Designing a minibinder against a bacterial nuclear transport factor 2 family protein

Target sequence: MRRLLLLLSLAALALPARAQAPEADPADVGTISAILDAVYDVISGPATEARDWDRFRSLLHPEARLIPLGQRPDSSWAPAVIWSVEDYVAYGSNAFANAPLFQGKGFYEVESARRIERYAHLAHAWSTYESRLDPDEEPFARGINSFQLVHDGARWWVLAITWEQESPATPIPAPYLPE

Starting binder, 68 residues: EDYMEDFYKKLSSSDDEDNKIIGVFVKAFYEASGGKEFKSKEEFIDFVALPLNAFFGMTYEEVEKLFE

A model of the two together, with the target as the first chain:
């Protein structure tokens, strides 16, 4: 009896503290609109400020995928990559810190239009984005993010972000522009 | 033949600020994607064309000009 209780206690202490995802701020993940706003906020800022990558991780499901779409030289379309959360963090932490164009500036991505559809614990959002080097400048790029979201009973998670940047071949349609 | 490093050096030494941005981006993209060896310059151009289109909206013709 006593030996069995000691073994159970030791097994419980062996559980790794790092098995859990970073805790989210409840204000970031309580509503669909809040988690969308948080995604844009967490990646935006001056070049001299590291992004809060633990906050970023707290918004995306551990198995989430981030998938930019692009056109191949043969005019076909494909995912440029299918990134894990950690792949995106590696990309973003390098890109946002090292770009010479960010001299005294930054990277700011702001949503300009949003279309949300929900069925119970599933949601999808079309989210038109604009990217700027400075909040007061014209965007250098815009496009559309497709967000797949899931509610686990306690909070919203981003499960996937796929996106396409606007180009002359793919103008953003009027229903997805701000009114 | 290190096509990625040669490309990065060419663009980072350019007087064109847009070329410097492209160089930093492609290097970061390449490293985040796990790195890859290329058998030819043509294979490398094809590799960078897709993400440059995806992230910057660049056409294939515009990408080819970066190698001129």
């Amino acid at each position: 009896m006593r030996r069995l209780l000691l073994l159970l206690s030791l097994a419980a202490l062996a559980l790794p503290a790092r098995a859990q995802a970073p805790e989210a701020d409840p204000a970031d993940v309580g509503t669909i609109s809040a988690i969308l706003d948080a995604v844009y906020d967490v990646i935006s800022g001056p070049a001299t400020e590291a992004r809060d990558w633990d906050r970023f991780r707290s918004l995306l499901h551990p198995e989430a995928r981030l998938i930019p779409l692009g056109q191949r030289p043969d005019s076909s379309w494909a995912p440029a990559v299918i990134w894990s959360v950690e792949d995106y963090v590696a990309y973003g932490s390098n890109a946002f810190a090292n770009a010479p164009l960010f001299q005294g500036k930054g990277f700011y991505e702001v949503e300009s239009a949003r279309r949300i559809e929900r069925y119970a614990h599933l949601a999808h959002a079309w989210s038109t984005y604009e990217s700027r080097l400075d909040p007061d400048e014209e965007p250098f790029a815009r496009g559309i993010n497709s967000f797949q979201l899931v509610h686990d009973g306690a909070r919203w998670w981003v499960l996937a972000i796929t996106w396409e940047q606007e180009s002359p071949a793919t103008p953003i349609p009027a229903p997805y522009l701000p009114e | 033949e290190d096509y990625m490093e040669d490309f990065y050096k060419k663009l980072s030494s350019s007087d064109d600020e847009d070329n410097k941005i492209i160089g930093v981006f492609v290097k970061a993209f390449y490293e985040a994607s796990g790195g890859k060896e290329f058998k030819s310059k043509e294979e490398f151009i094809d590799f960078v064309a897709l993400p440059l289109n995806a992230f910057f909206g660049m056409t294939y013709e515009e990408v080819e000009k970066l190698f001129e």

All structures and binding changes described here are a model's predictions, and none has been observed experimentally.

1. The starting binder has no reliable modelled position on the target, so its Ala28, in helix 2, has no known partners. How does Ala28→Ile affect the predicted favourability of binding?

Result: It goes up, and the replacement is kept. Ile28 rests against the target's Tyr91, Asn94 and Ala95. The larger hydrophobic side chain probably anchors the binder to this target helix.

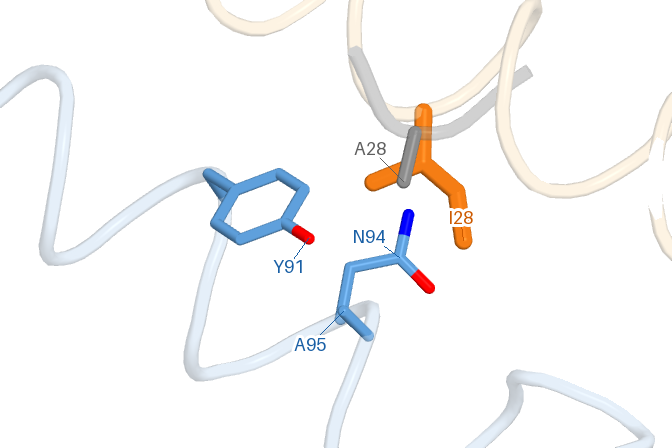
Ala28→Ile beside the target's Tyr91, Asn94 and Ala95, with the old side chain gray, the new one orange and target residues blue. Here and below, any dashes link polar atoms that lie close in one sampled model; a bond that most other predictions lack is treated as absent in the text.

2. In binder helix 3, Asn53 contacts the target's Gln71 and hydrogen-bonds to its backbone, while Ala54 grazes the target's Pro68, Leu69, Gly70, Ala80 and Gln165. If you tried Asn53→Leu with Ala54→Ile, what would you expect for binding?

Result: A large predicted decline, so both are dropped. The binder can no longer be placed reliably. Leucine cannot make the side-chain hydrogen bond and isoleucine may crowd the target, but this candidate cannot separate the two effects.

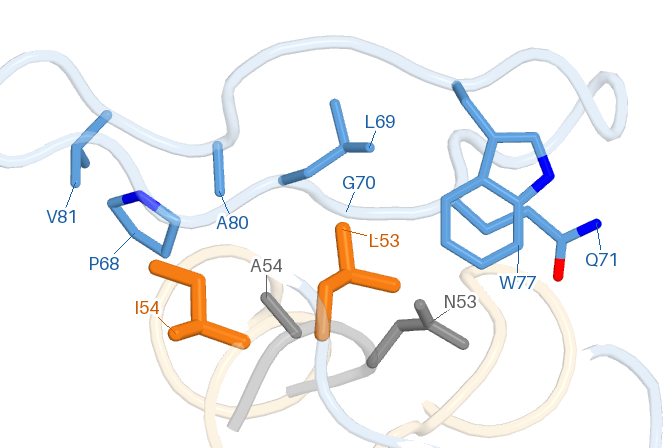
Asn53→Leu and Ala54→Ile with the target's Pro68, Leu69, Gly70, Gln71, Trp77, Ala80 and Val81.

3. Leu50, in binder helix 3, lies against the target's Gly70, Gln71, Arg72 and Ala80. How would you characterise the outcome of Leu50→Val?

Result: Improved predicted binding, and valine is carried forward. Val50 keeps those partners except Gln71. The binder's Phe29 and Pro51 now reach the target's Ala80, and Ile28 reaches the target's Ala99, while binder Ile21 draws back from target Pro100. The shorter side chain may let the binder settle closer to the target's strands.

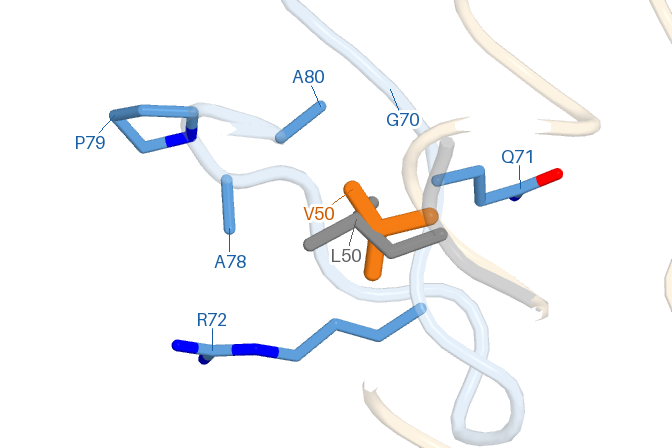
Leu50→Val with the target's Gly70, Gln71, Arg72, Ala78, Pro79 and Ala80.

4. Phe55, in binder helix 3, nestles among the target's Pro68, Trp83, Tyr91 and Trp163, and its backbone hydrogen-bonds to the target's Gln165. What is the predicted binding consequence of Phe55→Met?

Result: Decline. Phenylalanine stays. Met55 preserves the hydrogen bond but loses the packing, which suggests that a flexible chain fills this aromatic pocket less well than a flat ring.

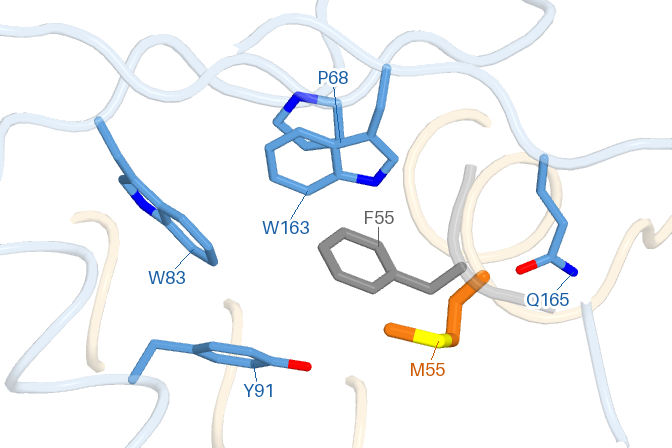
Phe55→Met with the target's Pro68, Trp83, Tyr91, Trp163 and Gln165.

5. The binder's Phe56 only brushes the target's Gln165. How is the computed favourability of binding affected by Phe56→Glu?

Result: It goes down sharply, leaving no dependable binding position, and the candidate is discarded. So light a contact does not explain the loss. The ring may support the binder's own fold, where a charge would be hard to bury.

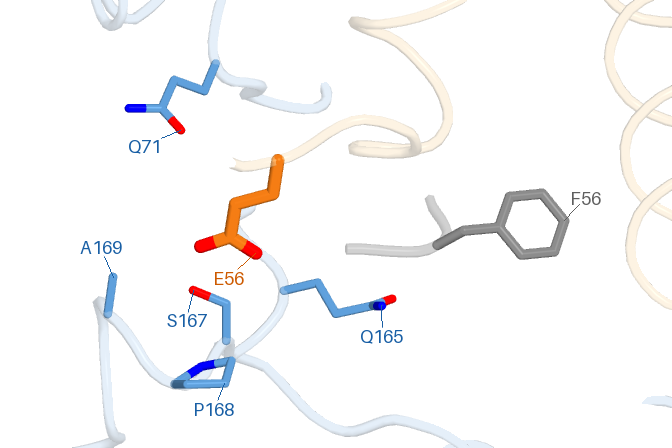
Phe56→Glu, laid onto the earlier design's pose, with the target's Gln71, Gln165, Ser167, Pro168 and Ala169.

6. Phe29, in binder helix 2, sits against the target's Ala80, Val81 and Trp83. If you tried Phe29→Ser, what outcome would you anticipate?

Result: A steep decline in predicted binding, so Phe29 remains. The model finds no convincing placement for this candidate. Small, polar serine probably leaves the hydrophobic patch uncovered.

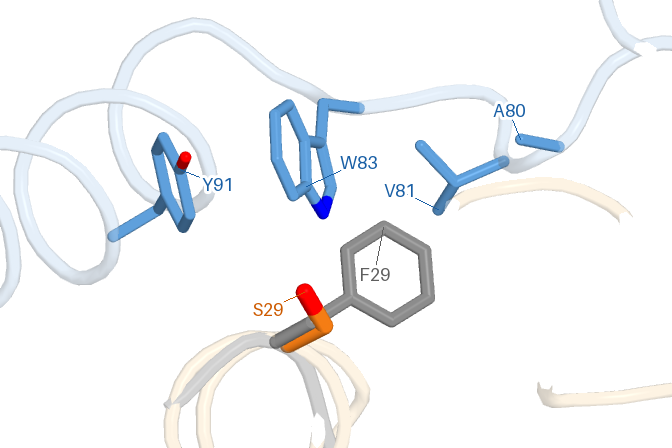
Phe29→Ser, laid onto the earlier design's pose, with the target's Ala80, Val81, Trp83 and Tyr91.

7. In binder helix 2, Asn19 has no lasting contact with the target, and Ile21 just skims the target's Pro100 and Leu101. How would you characterise Asn19→Lys combined with Ile21→Glu?

Result: Improved predicted binding, and both join the best design so far. Lys19 finds no regular partner, but Glu21 lies against the target's Pro100 and Leu101 and hydrogen-bonds to the Leu101 backbone. Binder Ala32 gains contact with target Ala90, while binder Ile28 leaves target Ala99. The new hydrogen bond is a plausible cause, though neither replacement is tested alone.

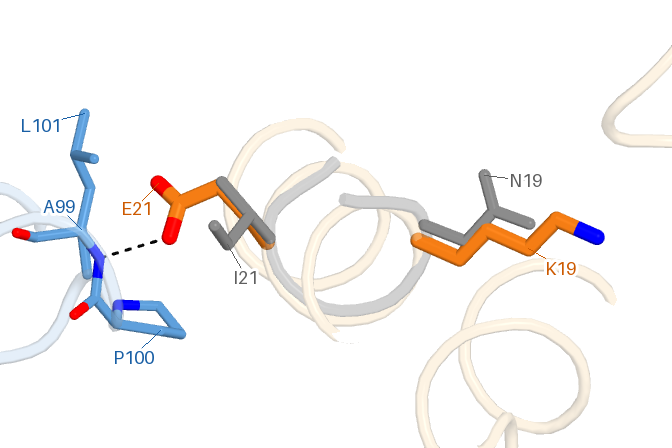
Asn19→Lys and Ile21→Glu with the target's Ala99, Pro100 and Leu101.

8. Ile45, in binder helix 3, has no consistent partner on the target. What verdict describes the predicted effect of Ile45→Lys on binding?

Result: Improvement. Lysine is kept, although it has no consistent partner either, so the contacts offer no explanation. A charged, helix-friendly residue may simply suit this part of the binder better.

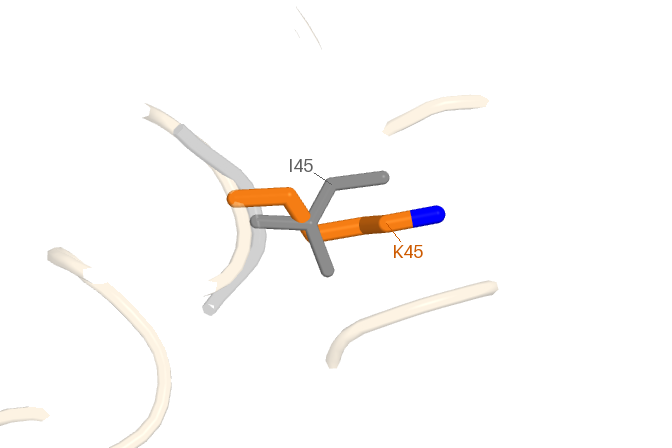
Ile45→Lys, with no target residue near enough to be drawn.

9. Phe25, in binder helix 2, leans on the target's Tyr91. What does Phe25→His do to the modelled favourability of binding?

Result: It goes down a long way, and Phe25 is retained. His25 still meets the target's Tyr91 and even hydrogen-bonds to it, but binder Phe29 loses touch with target Ala80. The new bond apparently cannot make up for a smaller, more polar ring in a hydrophobic setting.

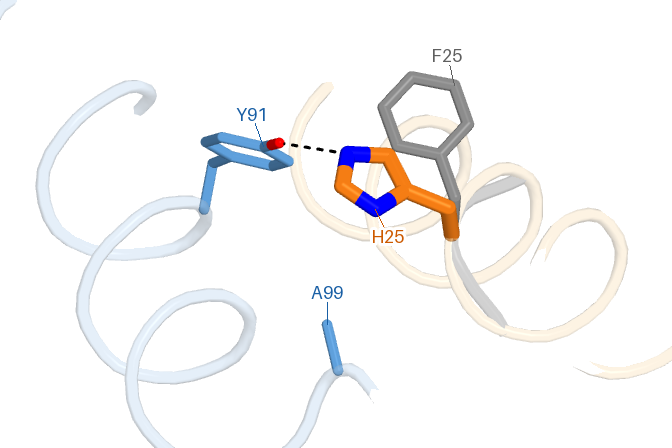
Phe25→His with the target's Tyr91 and Ala99.

10. The binder's Phe29 covers the target's Ala80, Val81 and Trp83, and its Glu31 lightly touches the target's Asn94. If you tried Phe29→Val with Glu31→Val, what would you expect?

Result: A decline in predicted binding, and neither is kept. Val29 trades the ring's partners for the target's Tyr91, and Val31 makes no sustained contact. Binder Ile28 regains target Ala99, but binder Glu21 loses both its packing and its hydrogen bond with target Leu101. As with serine, lost bulk at position 29 is a likely factor, though Val31 may contribute.

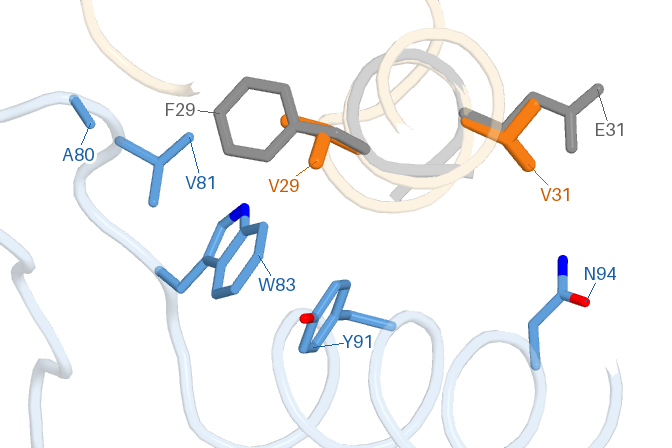
Phe29→Val and Glu31→Val with the target's Ala80, Val81, Trp83, Tyr91 and Asn94.

11. The binder's Ala54 is in faint contact with the target's Pro68, Leu69, Gly70, Ala80 and Gln165. How would you characterise the outcome of Ala54→Lys?

Result: Severely impaired predicted binding, so alanine stays. The binder again lacks a reliable position, as it does in the candidate containing Ile54. Both cases fit a tight space with little room beyond a methyl group, and lysine would also bring a charge into it.

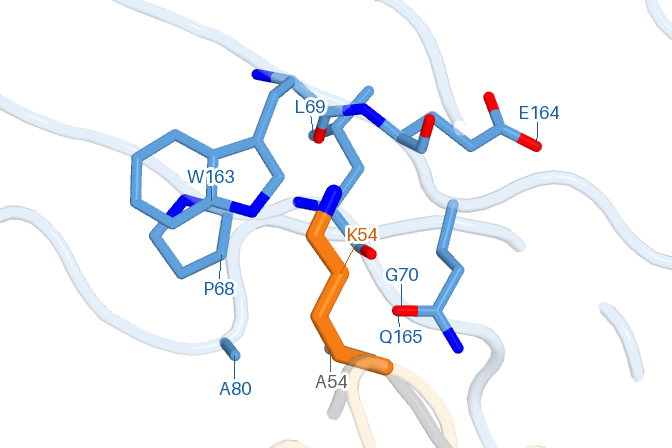
Ala54→Lys, laid onto the earlier design's pose, with the target's Pro68, Leu69, Gly70, Ala80, Trp163, Glu164 and Gln165.

12. Ala49, in binder helix 3, rests on Pro73 in a target loop. What is the predicted binding consequence of Ala49→Ile?

Result: Improvement. Isoleucine enters the best design so far. Its partner is still the target's Pro73, and the larger side chain probably covers more of that nonpolar ring.

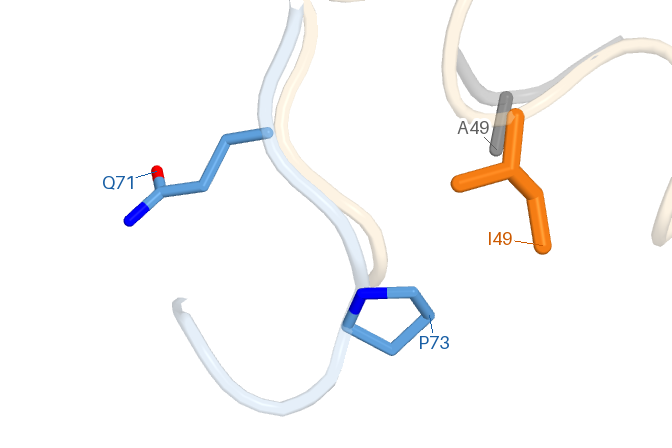
Ala49→Ile with the target's Gln71 and Pro73.

13. Tyr60, in binder helix 4, also lies against the target's Pro73. How is the predicted favourability of binding affected by Tyr60→Val?

Result: It goes down greatly, and tyrosine stays. Val60 still reaches the target's Pro73, and binder Phe55 picks up target Trp163, so the contacts alone do not account for the drop. Aromatic rings stack well on proline, which valine probably cannot match.

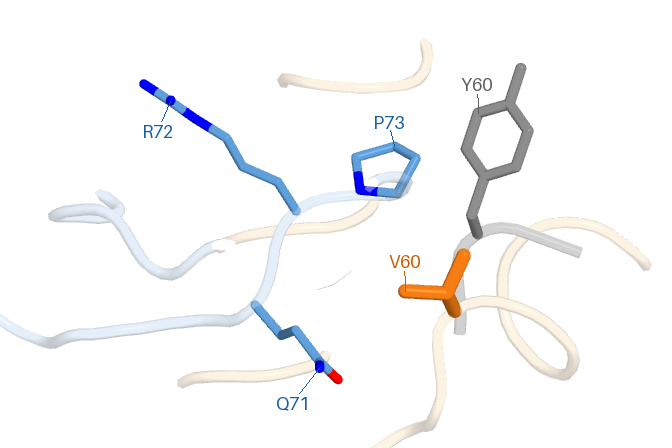
Tyr60→Val with the target's Gln71, Arg72 and Pro73.

14. In the best design so far, Phe55 contacts the target's Pro68, Trp83 and Tyr91, with a backbone hydrogen bond to the target's Gln165. If you tried Phe55→Met in this updated binder, what would you anticipate?

Result: A large decline in predicted binding, so the replacement is rejected. Met55 only grazes the target's Tyr91 and Gln165, and this time the hydrogen bond goes too. Binder Ala32 also parts from target Ala90. Once more, the ring seems necessary to fill the pocket.

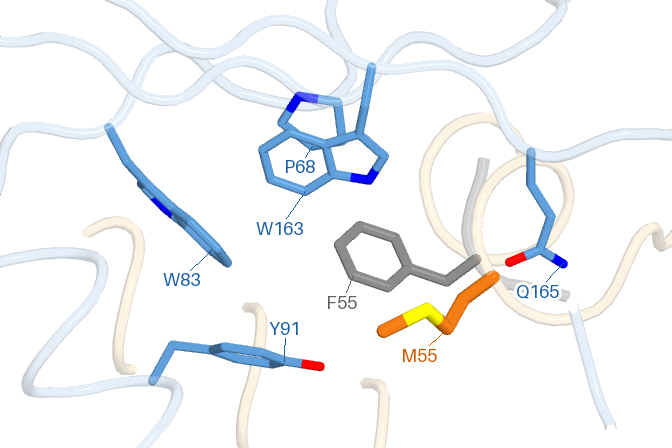
Phe55→Met with the target's Pro68, Trp83, Tyr91, Trp163 and Gln165.

15. Glu37, in a binder loop, has no persistent target contact, while the binder's Tyr60 meets the target's Pro73. How would you characterise Glu37→Lys together with Tyr60→Val?

Result: Greatly impaired predicted binding, and both are dropped. Lys37 gains no partner, and Val60 stays on the target's Pro73. Binder Ala32 loses target Ala90, and binder Phe55 loses its hydrogen bond to target Gln165. Val60 causes a large drop by itself, so it could explain this one, leaving the effect of Lys37 unknown.

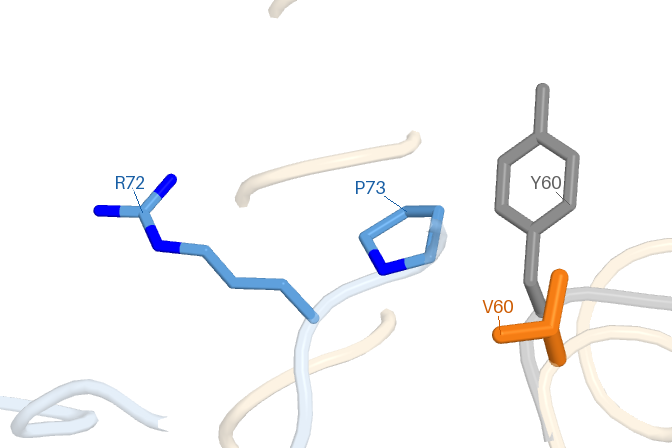
Tyr60→Val with the target's Arg72 and Pro73.

The best design overall is candidate 12, which carries Asn19→Lys, Ile21→Glu, Ala28→Ile, Ile45→Lys, Ala49→Ile and Leu50→Val. It is predicted to bind far better than the starting binder, with a confidently modelled interface.

Final binder: EDYMEDFYKKLSSSDDEDKKEIGVFVKIFYEASGGKEFKSKEEFKDFVIVPLNAFFGMTYEEVEKLFE

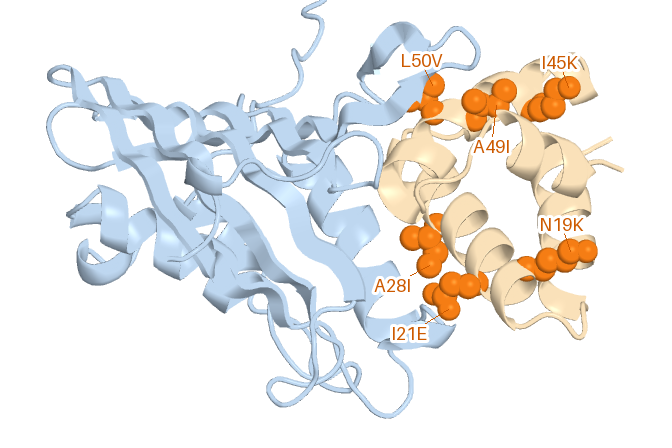
The whole final complex, with the target pale blue, the binder pale orange and the side chains that differ from the start as orange spheres.

What does this target want from a binder? The predictions favor a mainly hydrophobic face with aromatic anchors: Phe25 on the target's Tyr91, Phe29 on its Val81 and Trp83, Phe55 among its Pro68, Trp83 and Tyr91, and Tyr60 on its Pro73. They favor branched aliphatic side chains alongside these, with Ile28 against the target helix at Tyr91, Ile49 on the target's Pro73, and a compact Val50 by its Gly70, Arg72 and Ala80. The binder's Val24, Ala32 and Pro51 add packing, though none is varied here.

In the model, hydrogen bonds supplement this face, running from binder Glu21 and Asn53 to the target backbone at Leu101 and Gln71, from binder Ser33 to target Trp83, and from the binder's Phe55 backbone to target Gln165. Away from the interface, lysine is preferred to isoleucine at binder position 45.

The predictions argue against swapping the aromatic anchors for smaller, more flexible or more polar residues, enlarging the binder's Ala54, or putting a negative charge in place of its Phe56, even though those last two residues make only light contact with the target.